Side-chain replacements in a minibinder against a bacterial YCII-related domain-containing protein

Target sequence: MKLYILSVSYTKPFSVVETHFPAHVEWLQERYRSGMILAFAKKVPLTGGIVIAAATDLETLRGEIEKDPFVIGAVAAYDITEIEPTRINPRLLDFAQDRD

Starting binder, 77 residues: GEESEEEEEAADARYEAIMLAVEIKQALKEGDKERARELFREFLRFLRKALPGMSGNERLRRALEEYLKKFEEALKQ

Co-folded model of the target and the binder:
């Protein structure tokens, strides 16, 4: 299992991208529930998103990204960086919006 | 200015409403009506903020309205 940082950038005007939000959010949350997506966040300002994903390999990850309605609709582009974490400070969770 | 800030707040509210709608669908699928009702209350709060500025985005407005109708029916009892 490998870890990836995905930088998602909108490539169309926001009003066009926004029409794809419902389908994209469904794609995103399904993979969050399955554990493939470990974290997702909005960029500030909202020009796209950052995703932390786990996959067996890059080919598997790309196969799932191709199913993203943002990619199918050509309204966003992905930049994929594989990482090997050296240290993860558990204070990272302090920034999560938890619904206890 | 002020118009730009209102547009950003409305867009953020639309994003949050969509996020909640997907969570409500999942909670209903799992049979967790108590959680679905809690999420639905928050969905309504964001939906009220989300509707301003949607006159030019009929597809998204319709999608949010379809979610609303579906959830009202599912949580009627």
């Amino acid at each position: 299992m490998k870890l990836y940082i995905l930088s998602v950038s909108y490539t169309k005007p926001f009003s066009v991208v926004e029409t794809h939000f419902p389908a994209h959010v469904e794609w995103l949350q399904e993979r969050y529930r399955s554990g493939m997506i470990l974290a997702f966040a909005k960029k500030v300002p909202l020009t796209g998103g950052i995703v932390i994903a786990a996959a067996t390999d890059l080919e598997t990850l790309r196969g799932e990204i191709e199913k993203d309605p943002f990619v199918i609709g050509a309204v966003a582009a992905y930049d994929i960086t594989e990482i090997e974490p050296t240290r993860i400070n558990p204070r990272l969770l302090d920034f999560a919006q938890d619904r206890d | 200015g002020e118009e730009s800030e209102e547009e950003e707040e409305a867009a953020d509210a639309r994003y949050e409403a969509i996020m909640l709608a997907v969570e409500i669908k999942q909670a209903l699928k799992e049979g967790d009506k108590e959680r679905a009702r809690e999420l639905f209350r928050e969905f309504l709060r964001f939906l009220r903020k989300a509707l301003p500025g949607m006159s030019g985005n009929e597809r998204l407005r319709r999608a949010l309205e379809e979610y609303l109708k579906k959830f009202e029916e599912a949580l009627k009892q």

The site on the YCII-related protein centred on a helical surface, where the target's nonpolar Phe14, Phe21, Pro22 and Val25 lay among the polar Glu18, Glu26, Gln29 and Arg33. Its strand residues Phe40 and Lys42 and nearby loops completed the site. The starting binder met this surface mainly through helix 1.

All structures and outcomes described here were computed from a model and remain unverified by measurement. Each trial was made from, and compared with, the best design so far, called the reference.

Trial 1. R14H+Y15V+K25R+A63M altered the binder's Arg14 and Lys25, salt-bridged to target Glu18 and Glu26, and Tyr15, which rested against target Phe21 and Lys42. Ala63 had no steady contact. Predicted binding worsened greatly, and the variant was dropped. It could not be placed reliably on the target, perhaps because histidine lacked arginine's reach and charge while valine covered less surface than tyrosine.

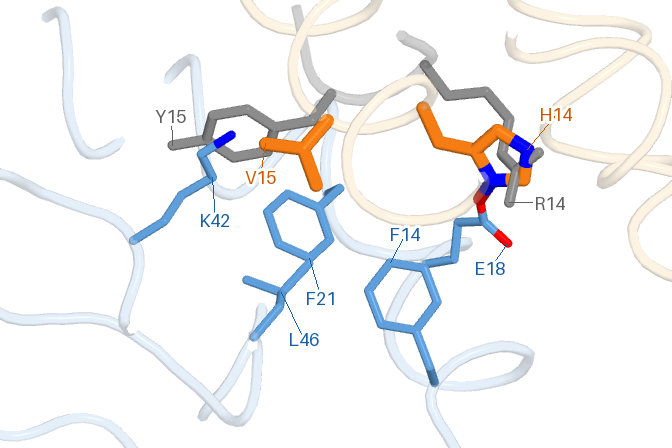
Y15V and R14H, with old side chains in gray, new ones in orange, and target residues including Glu18, Phe21 and Lys42 in blue. Throughout, dashed lines are the polar contacts of just the one model drawn; the text counts only contacts that most of the models share.

Trial 2. A11E+D12T+Q26D changed three helix 1 residues: Ala11 touched target Phe14, Asp12 paired with target Lys42, and Gln26 lay against target Arg33. Engineered into the reference, the replacements loosened predicted binding and were not kept. Glu11 and Thr12 touched the same partners, and Asp26 formed a salt bridge with Arg33. This apparently did not repay the loss of Asp12's charge pair and of the hydrogen bond from the binder's Met19 backbone to target Gln29.

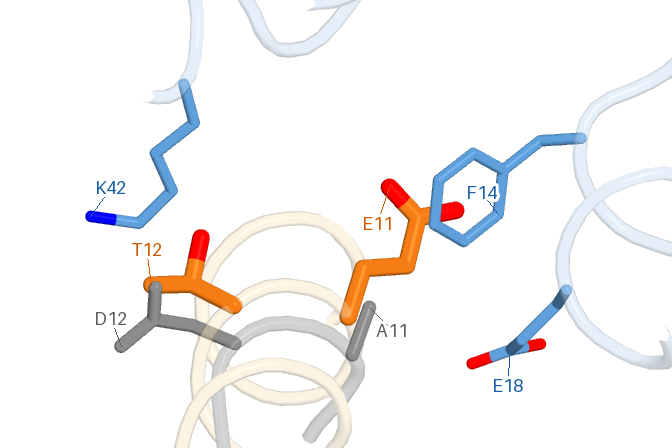
A11E and D12T beside target Phe14, Glu18 and Lys42.

Trial 3. D12S+E16Y+R35K replaced the binder's Asp12 and Glu16, both salt-bridged to target Lys42, and Arg35, which had no steady contact. This variant was predicted to bind more tightly and became the reference. Ser12 hydrogen-bonded to target Lys42, and Tyr16 lay against that lysine and target Arg99. The binder's Glu8 also gained contact with target Pro45 and a hydrogen bond to the Leu46 backbone. Together these may have outweighed the lost charge pairs.

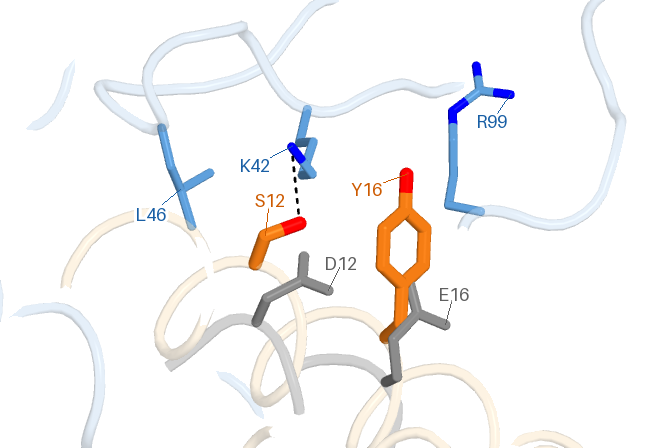
E16Y and D12S with target Lys42, Leu46 and Arg99.

Trial 4. E8Q+R45E+F46Y+K49A altered Glu8, at the target's Pro45–Leu46 loop, and helix 2, where Arg45 grazed target Arg99 and Asp100, Phe46 met Arg99, and Lys49 had no steady partner. The computed consequence was weaker binding, so the reference stood. Gln8 only brushed the loop, Tyr46 only brushed target Gln97, and Glu45 and Ala49 made no lasting contact. These losses probably outweighed a new hydrogen bond from binder Tyr16 to Gln97.

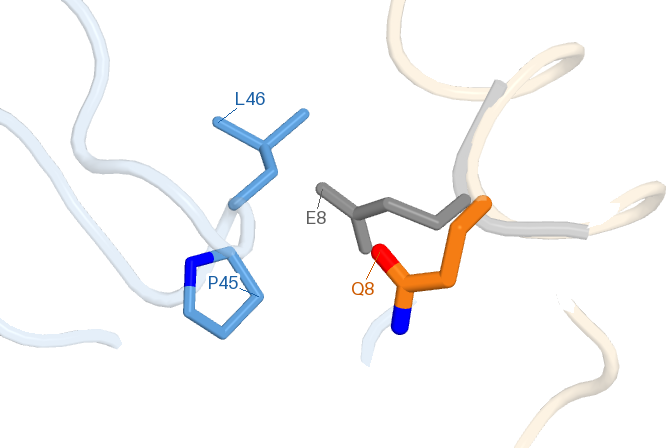
E8Q beside target Pro45 and Leu46.

Trial 5. E8R+M19V+Q26D+N57S revisited the binder's Glu8 and Gln26. It also changed Met19, which touched target Val25 and Phe40, and Asn57, hydrogen-bonded to target Glu18 and the Ser15 backbone. Built into the reference, the set greatly loosened predicted binding and was discarded. Val19 kept its nonpolar contacts, and binder Asp26 and Arg45 paired with target Arg33 and Asp98. However, hydrogen bonds from positions 8, 19 and 57 disappeared, a combined loss that may explain the result.

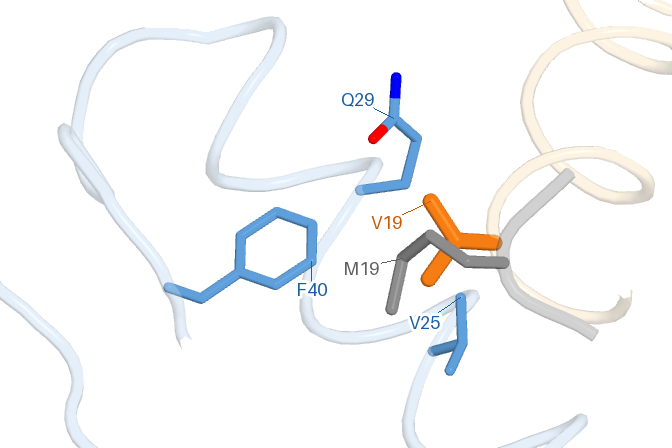
M19V with target Val25, Gln29 and Phe40.

Trial 6. E8A+R45T+F46Y again changed binder Glu8, bonded to the target's Leu46 backbone, and binder Arg45 and Phe46, near target Arg99. This binder was expected to hold the target more loosely and was not retained. None of the new residues made steady contact, although binder Glu42 gained a salt bridge to target Arg99. As in trial 4, the likely cost of releasing the loop could not be separated from that of altering helix 2.

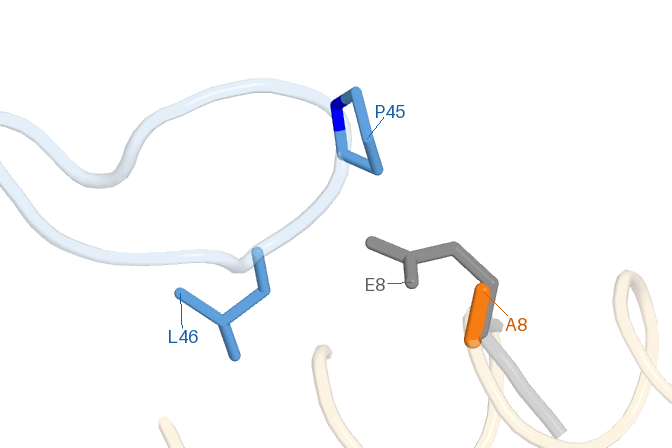
E8A next to target Pro45 and Leu46.

Trial 7. E8K+S12T+R14E+M19P replaced helix 1 residues that contacted, respectively, the target's Pro45–Leu46 loop, Lys42, Glu18, and the patch around Val25. Modelled binding worsened sharply, leaving the reference unchanged. No dependable bound arrangement emerged. Proline lacks the amide hydrogen needed within a helix, and Glu14 would have faced the like charge of target Glu18, so either could have contributed.

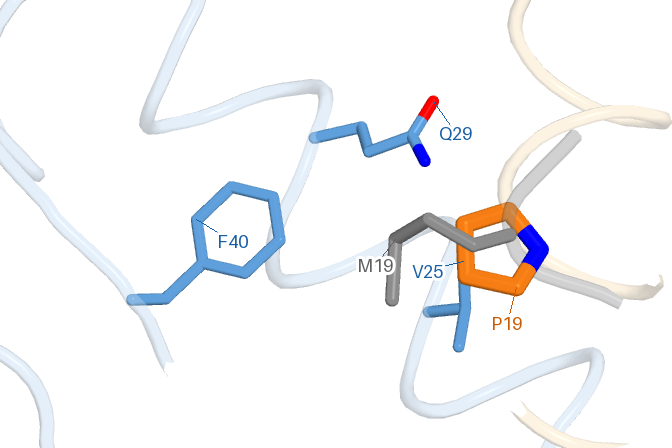
M19P, with the variant laid onto the earlier design's pose, near target Val25, Gln29 and Phe40.

Trial 8. A11S+R14N+I18V+E42Y changed Ala11 and Arg14, which met target Phe14 and Glu18, and Ile18, seated on target Phe21, Pro22 and Val25. Binder Glu42 had no steady partner. Introduced into the reference, the replacements greatly loosened predicted binding and were dropped. The complex was too uncertain to interpret, though a short, neutral asparagine could not have reproduced Arg14's salt bridge.

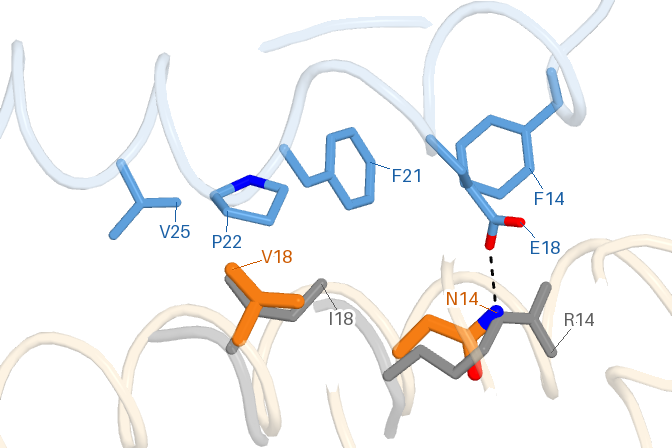
I18V and R14N with target Glu18, Phe21, Pro22 and Val25.

Trial 9. S12Y+R14N+R45W+Y67W replaced Ser12 and Arg14, the partners of target Lys42 and Glu18, along with Arg45 and Tyr67, which grazed the target's C-terminal end and Pro22. The variant was predicted to bind far more loosely and was set aside. Its position on the target was unresolved. Loss of Arg14 was again a plausible cause, possibly compounded by crowding from the larger rings.

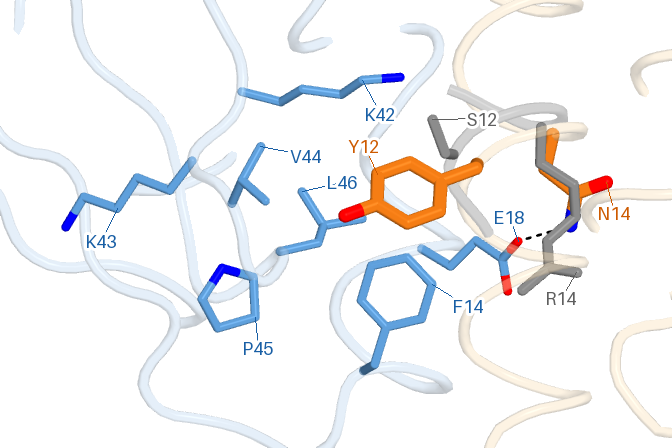
S12Y and R14N with target Phe14, Glu18 and the stretch from Lys42 to Leu46.

Trial 10. E8V+V22H+K25H+F46H altered Val22, nestled against target Val25, Glu26 and Gln29, and Lys25, paired with that same Glu26. It also replaced Glu8 and Phe46, which touched the target's loops. Computed binding fell steeply, and the reference was retained. No reliable complex was obtained. Histidine may have fitted poorly in valine's space and, being mostly neutral, substituted poorly for lysine.

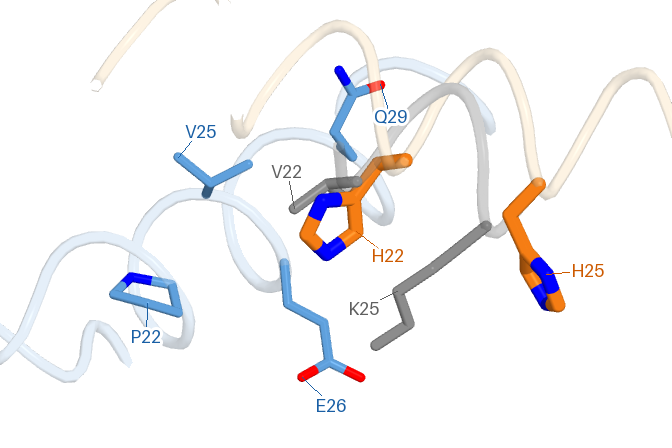
V22H and K25H with target Pro22, Val25, Glu26 and Gln29.

Trial 11. A11Q+Y16D+I18V+N57S changed Ala11 at target Phe14, Tyr16 at target Lys42 and Arg99, Ile18 on the central nonpolar patch, and Asn57 at target Ser15 and Glu18. Engineered into the reference, the set tightened predicted binding and was carried forward. Gln11 and Val18 kept the same partners, Ser57 rested against Glu18, and Asp16 formed a salt bridge with Lys42. That restored charge pair may have helped, even as binder Glu8 lost its hydrogen bond. I18V and N57S had both appeared in unsuccessful sets, showing how little a group's result says about each member.

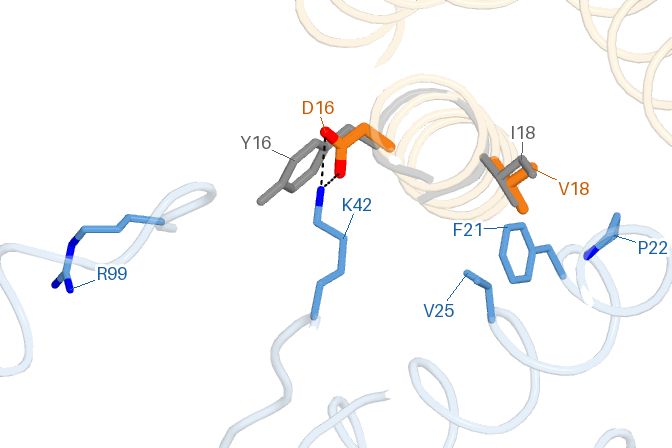
I18V and Y16D with target Phe21, Pro22, Val25, Lys42 and Arg99.

Trial 12. L47Y replaced a helix 2 leucine that had no steady contact with the target. With this replacement alone, the binder was predicted to bind more tightly, and it became the reference. Tyr47 made no steady contact either. The gain thus belonged to this one change, but the contacts did not explain it.

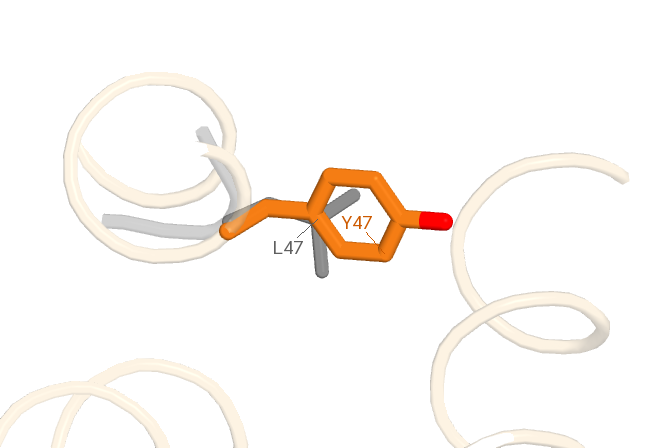
L47Y, with no target residue close enough to be drawn.

Trial 13. S12Q+D16N+V18F+S57P altered Ser12 and Asp16, both engaging target Lys42, Val18 on the nonpolar patch, and Ser57, now hydrogen-bonded to target Glu18. The predicted consequence was much weaker binding, and the set was rejected. Gln12 and Pro57 made only glancing contacts, while Asn16 reduced the salt bridge to a hydrogen bond. Phe18 touched target Pro22 but not Phe21 or Val25, suggesting that its ring was too large to settle there.

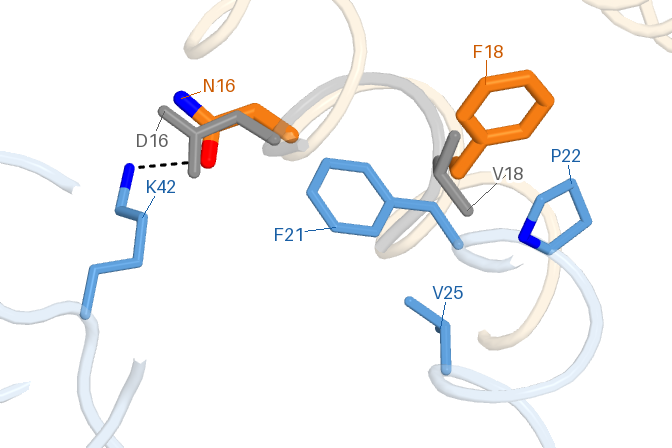
V18F and D16N with target Phe21, Pro22, Val25 and Lys42.

Trial 14. S12A+Y15P+V18Y+E23R changed Ser12 at target Lys42, Tyr15 and Val18, which both covered target Phe21 and Val25, and Glu23, which grazed target Gln29. Placed in the reference, the replacements greatly loosened modelled binding and were dropped. Ala12 bonded to Lys42 through its backbone, and Arg23 paired with target Asp98. Yet Pro15 and Tyr18 both missed Val25, and binder Met19 and Ser57 lost their hydrogen bonds. Proline and the bulkier ring may have disturbed the seating of helix 1.

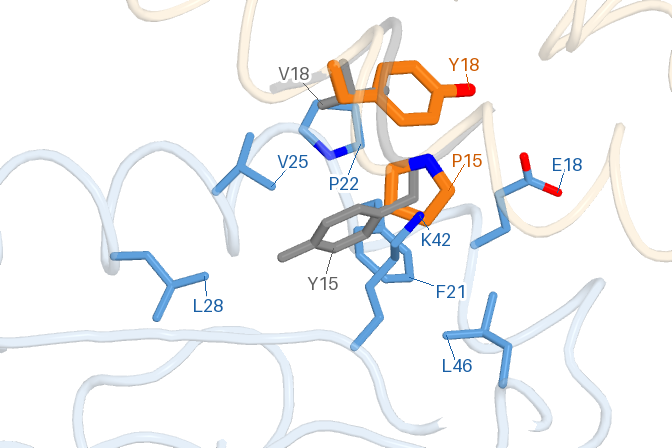
Y15P and V18Y with target residues including Phe21, Pro22, Val25 and Lys42.

Trial 15. M19L+E23D+R59F+L60F replaced Met19 and Glu23, both near target Gln29, Arg59, against target Thr19, and Leu60, against target Glu18 and Pro22. This variant was expected to bind far more loosely and was not kept. Leu19 retained methionine's packing but lost the backbone bond to Gln29, which bonded to Asp23 instead. Phe59 stayed on Thr19, whereas Phe60 exchanged Pro22 for target Phe21. Binder Arg14 and Ser57 no longer packed against Glu18, suggesting that added bulk had disturbed this edge.

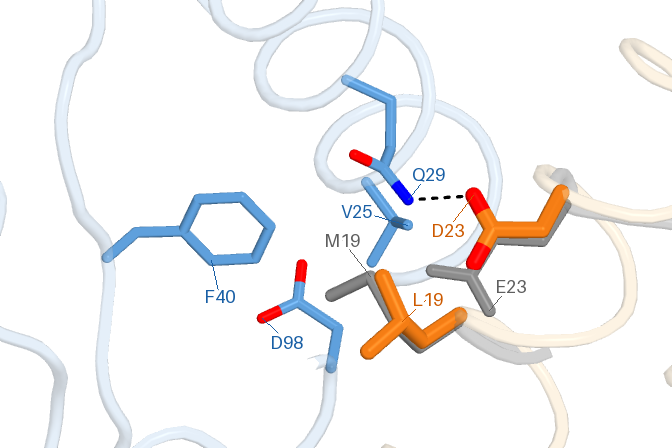
M19L and E23D with target Val25, Gln29, Phe40 and Asp98.

Trial 16. Y15Q+V22Y+S57Q+Y67M changed Tyr15 and Val22, both touching target Val25 among other residues, Ser57 at target Glu18, and Tyr67, which brushed target Pro22. Predicted binding worsened, so the reference stood. Gln15 hydrogen-bonded to target Tyr10 but left Val25 and Lys42, Tyr22 kept valine's partners, Gln57 moved to target Ser15, and Met67 had no steady contact. Binder Glu8 regained the target loop, while binder Met19 lost its backbone bond, Lys25 its salt bridge and Gln26 its packing. Helix 1 apparently gained less at one end than it lost at the other.

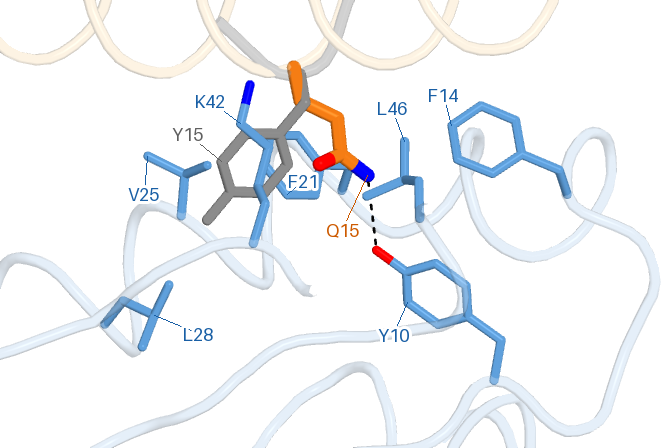
Y15Q among target Tyr10, Phe14, Phe21, Val25, Lys42 and Leu46.

Trial 17. R14P+D16S+Q26A+G56I replaced Arg14 and Asp16, salt-bridged to target Glu18 and Lys42, Gln26 at target Arg33, and Gly56, which skimmed target Ser15. Built into the reference, the set greatly loosened predicted binding and was discarded. The binder found no convincing placement. Removing both charged residues while putting proline into helix 1 was a likely explanation.

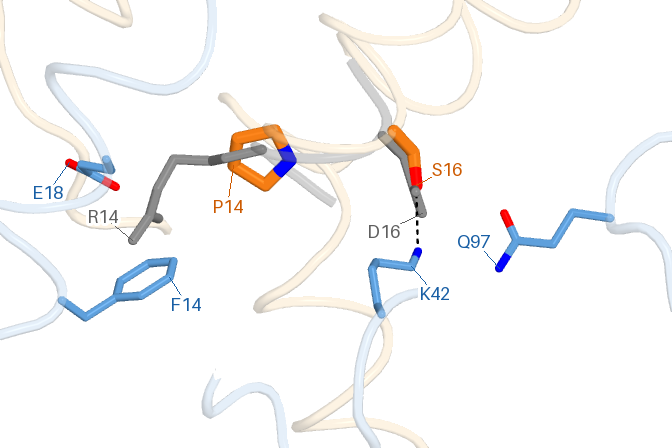
R14P and D16S with target Phe14, Glu18, Lys42 and Gln97.

Trial 18. M19V+E42K+E58P+A63T changed Met19, against target Val25, Gln29 and Phe40, and Ala63, which grazed target Pro22. The binder's Glu42 and Glu58 had no steady partners. This variant was predicted to bind more tightly and became the reference. Val19 gave up Phe40 but kept Val25 and, unlike in trial 5, the backbone bond to Gln29. Thr63 settled against Pro22, while binder Lys42 and Pro58 made no lasting contact. Fuller coverage of Pro22 may have helped, although no replacement was tested alone.

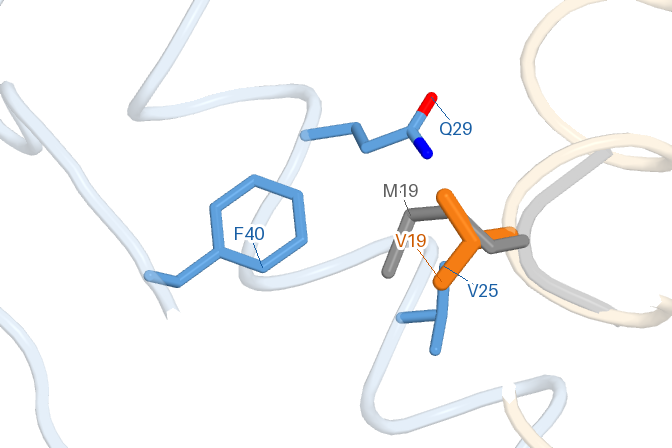
M19V beside target Val25, Gln29 and Phe40.

The best design was that of trial 18, predicted to bind far better than the start. It carried A11Q+D12S+E16D+I18V+M19V+R35K+E42K+L47Y+N57S+E58P+A63T, accumulated in trials 3, 11, 12 and 18.

Final sequence: GEESEEEEEAQSARYDAVVLAVEIKQALKEGDKEKARELFRKFLRFYRKALPGMSGSPRLRRTLEEYLKKFEEALKQ

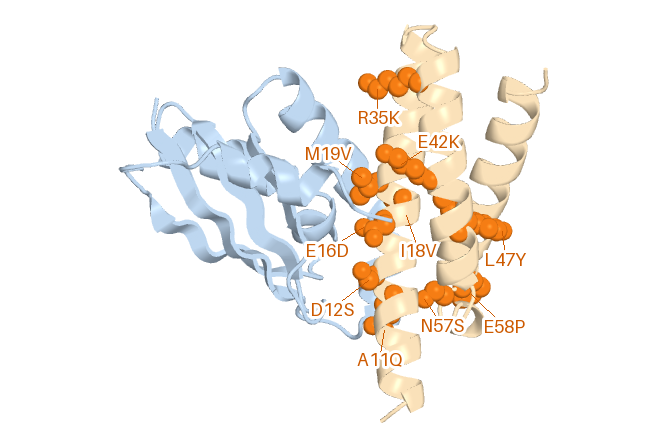
The whole final complex, with the target in pale blue, the binder in pale orange, and side chains that differ from the start as orange spheres.

The predictions favored an unbroken helix 1 presenting Tyr15 to target Phe21 and Lys42, and compact nonpolar side chains at binder positions 18, 19 and 22 around target Val25. The backbone hydrogen bond from position 19 to target Gln29 survived every accepted change. Binder Leu60 and Thr63 covered target Pro22, while Gln11 and Gln26 met target Phe14 and Arg33. Away from the interface, tyrosine was favored over leucine at position 47.

Around this core, the predictions favored complementary charges: binder Arg14 for target Glu18, Asp16 for target Lys42 and Arg99, and Lys25 for target Glu26. Small hydrogen-bonding serines at positions 12 and 57 supported the pairings with Lys42 and Glu18. They disfavored sets that replaced Arg14, Tyr15 or Glu8, put proline within helix 1, placed aspartate at position 26, or introduced aromatic rings at positions 18, 22 or 60. Because those changes always came with others, their individual costs remained inferences.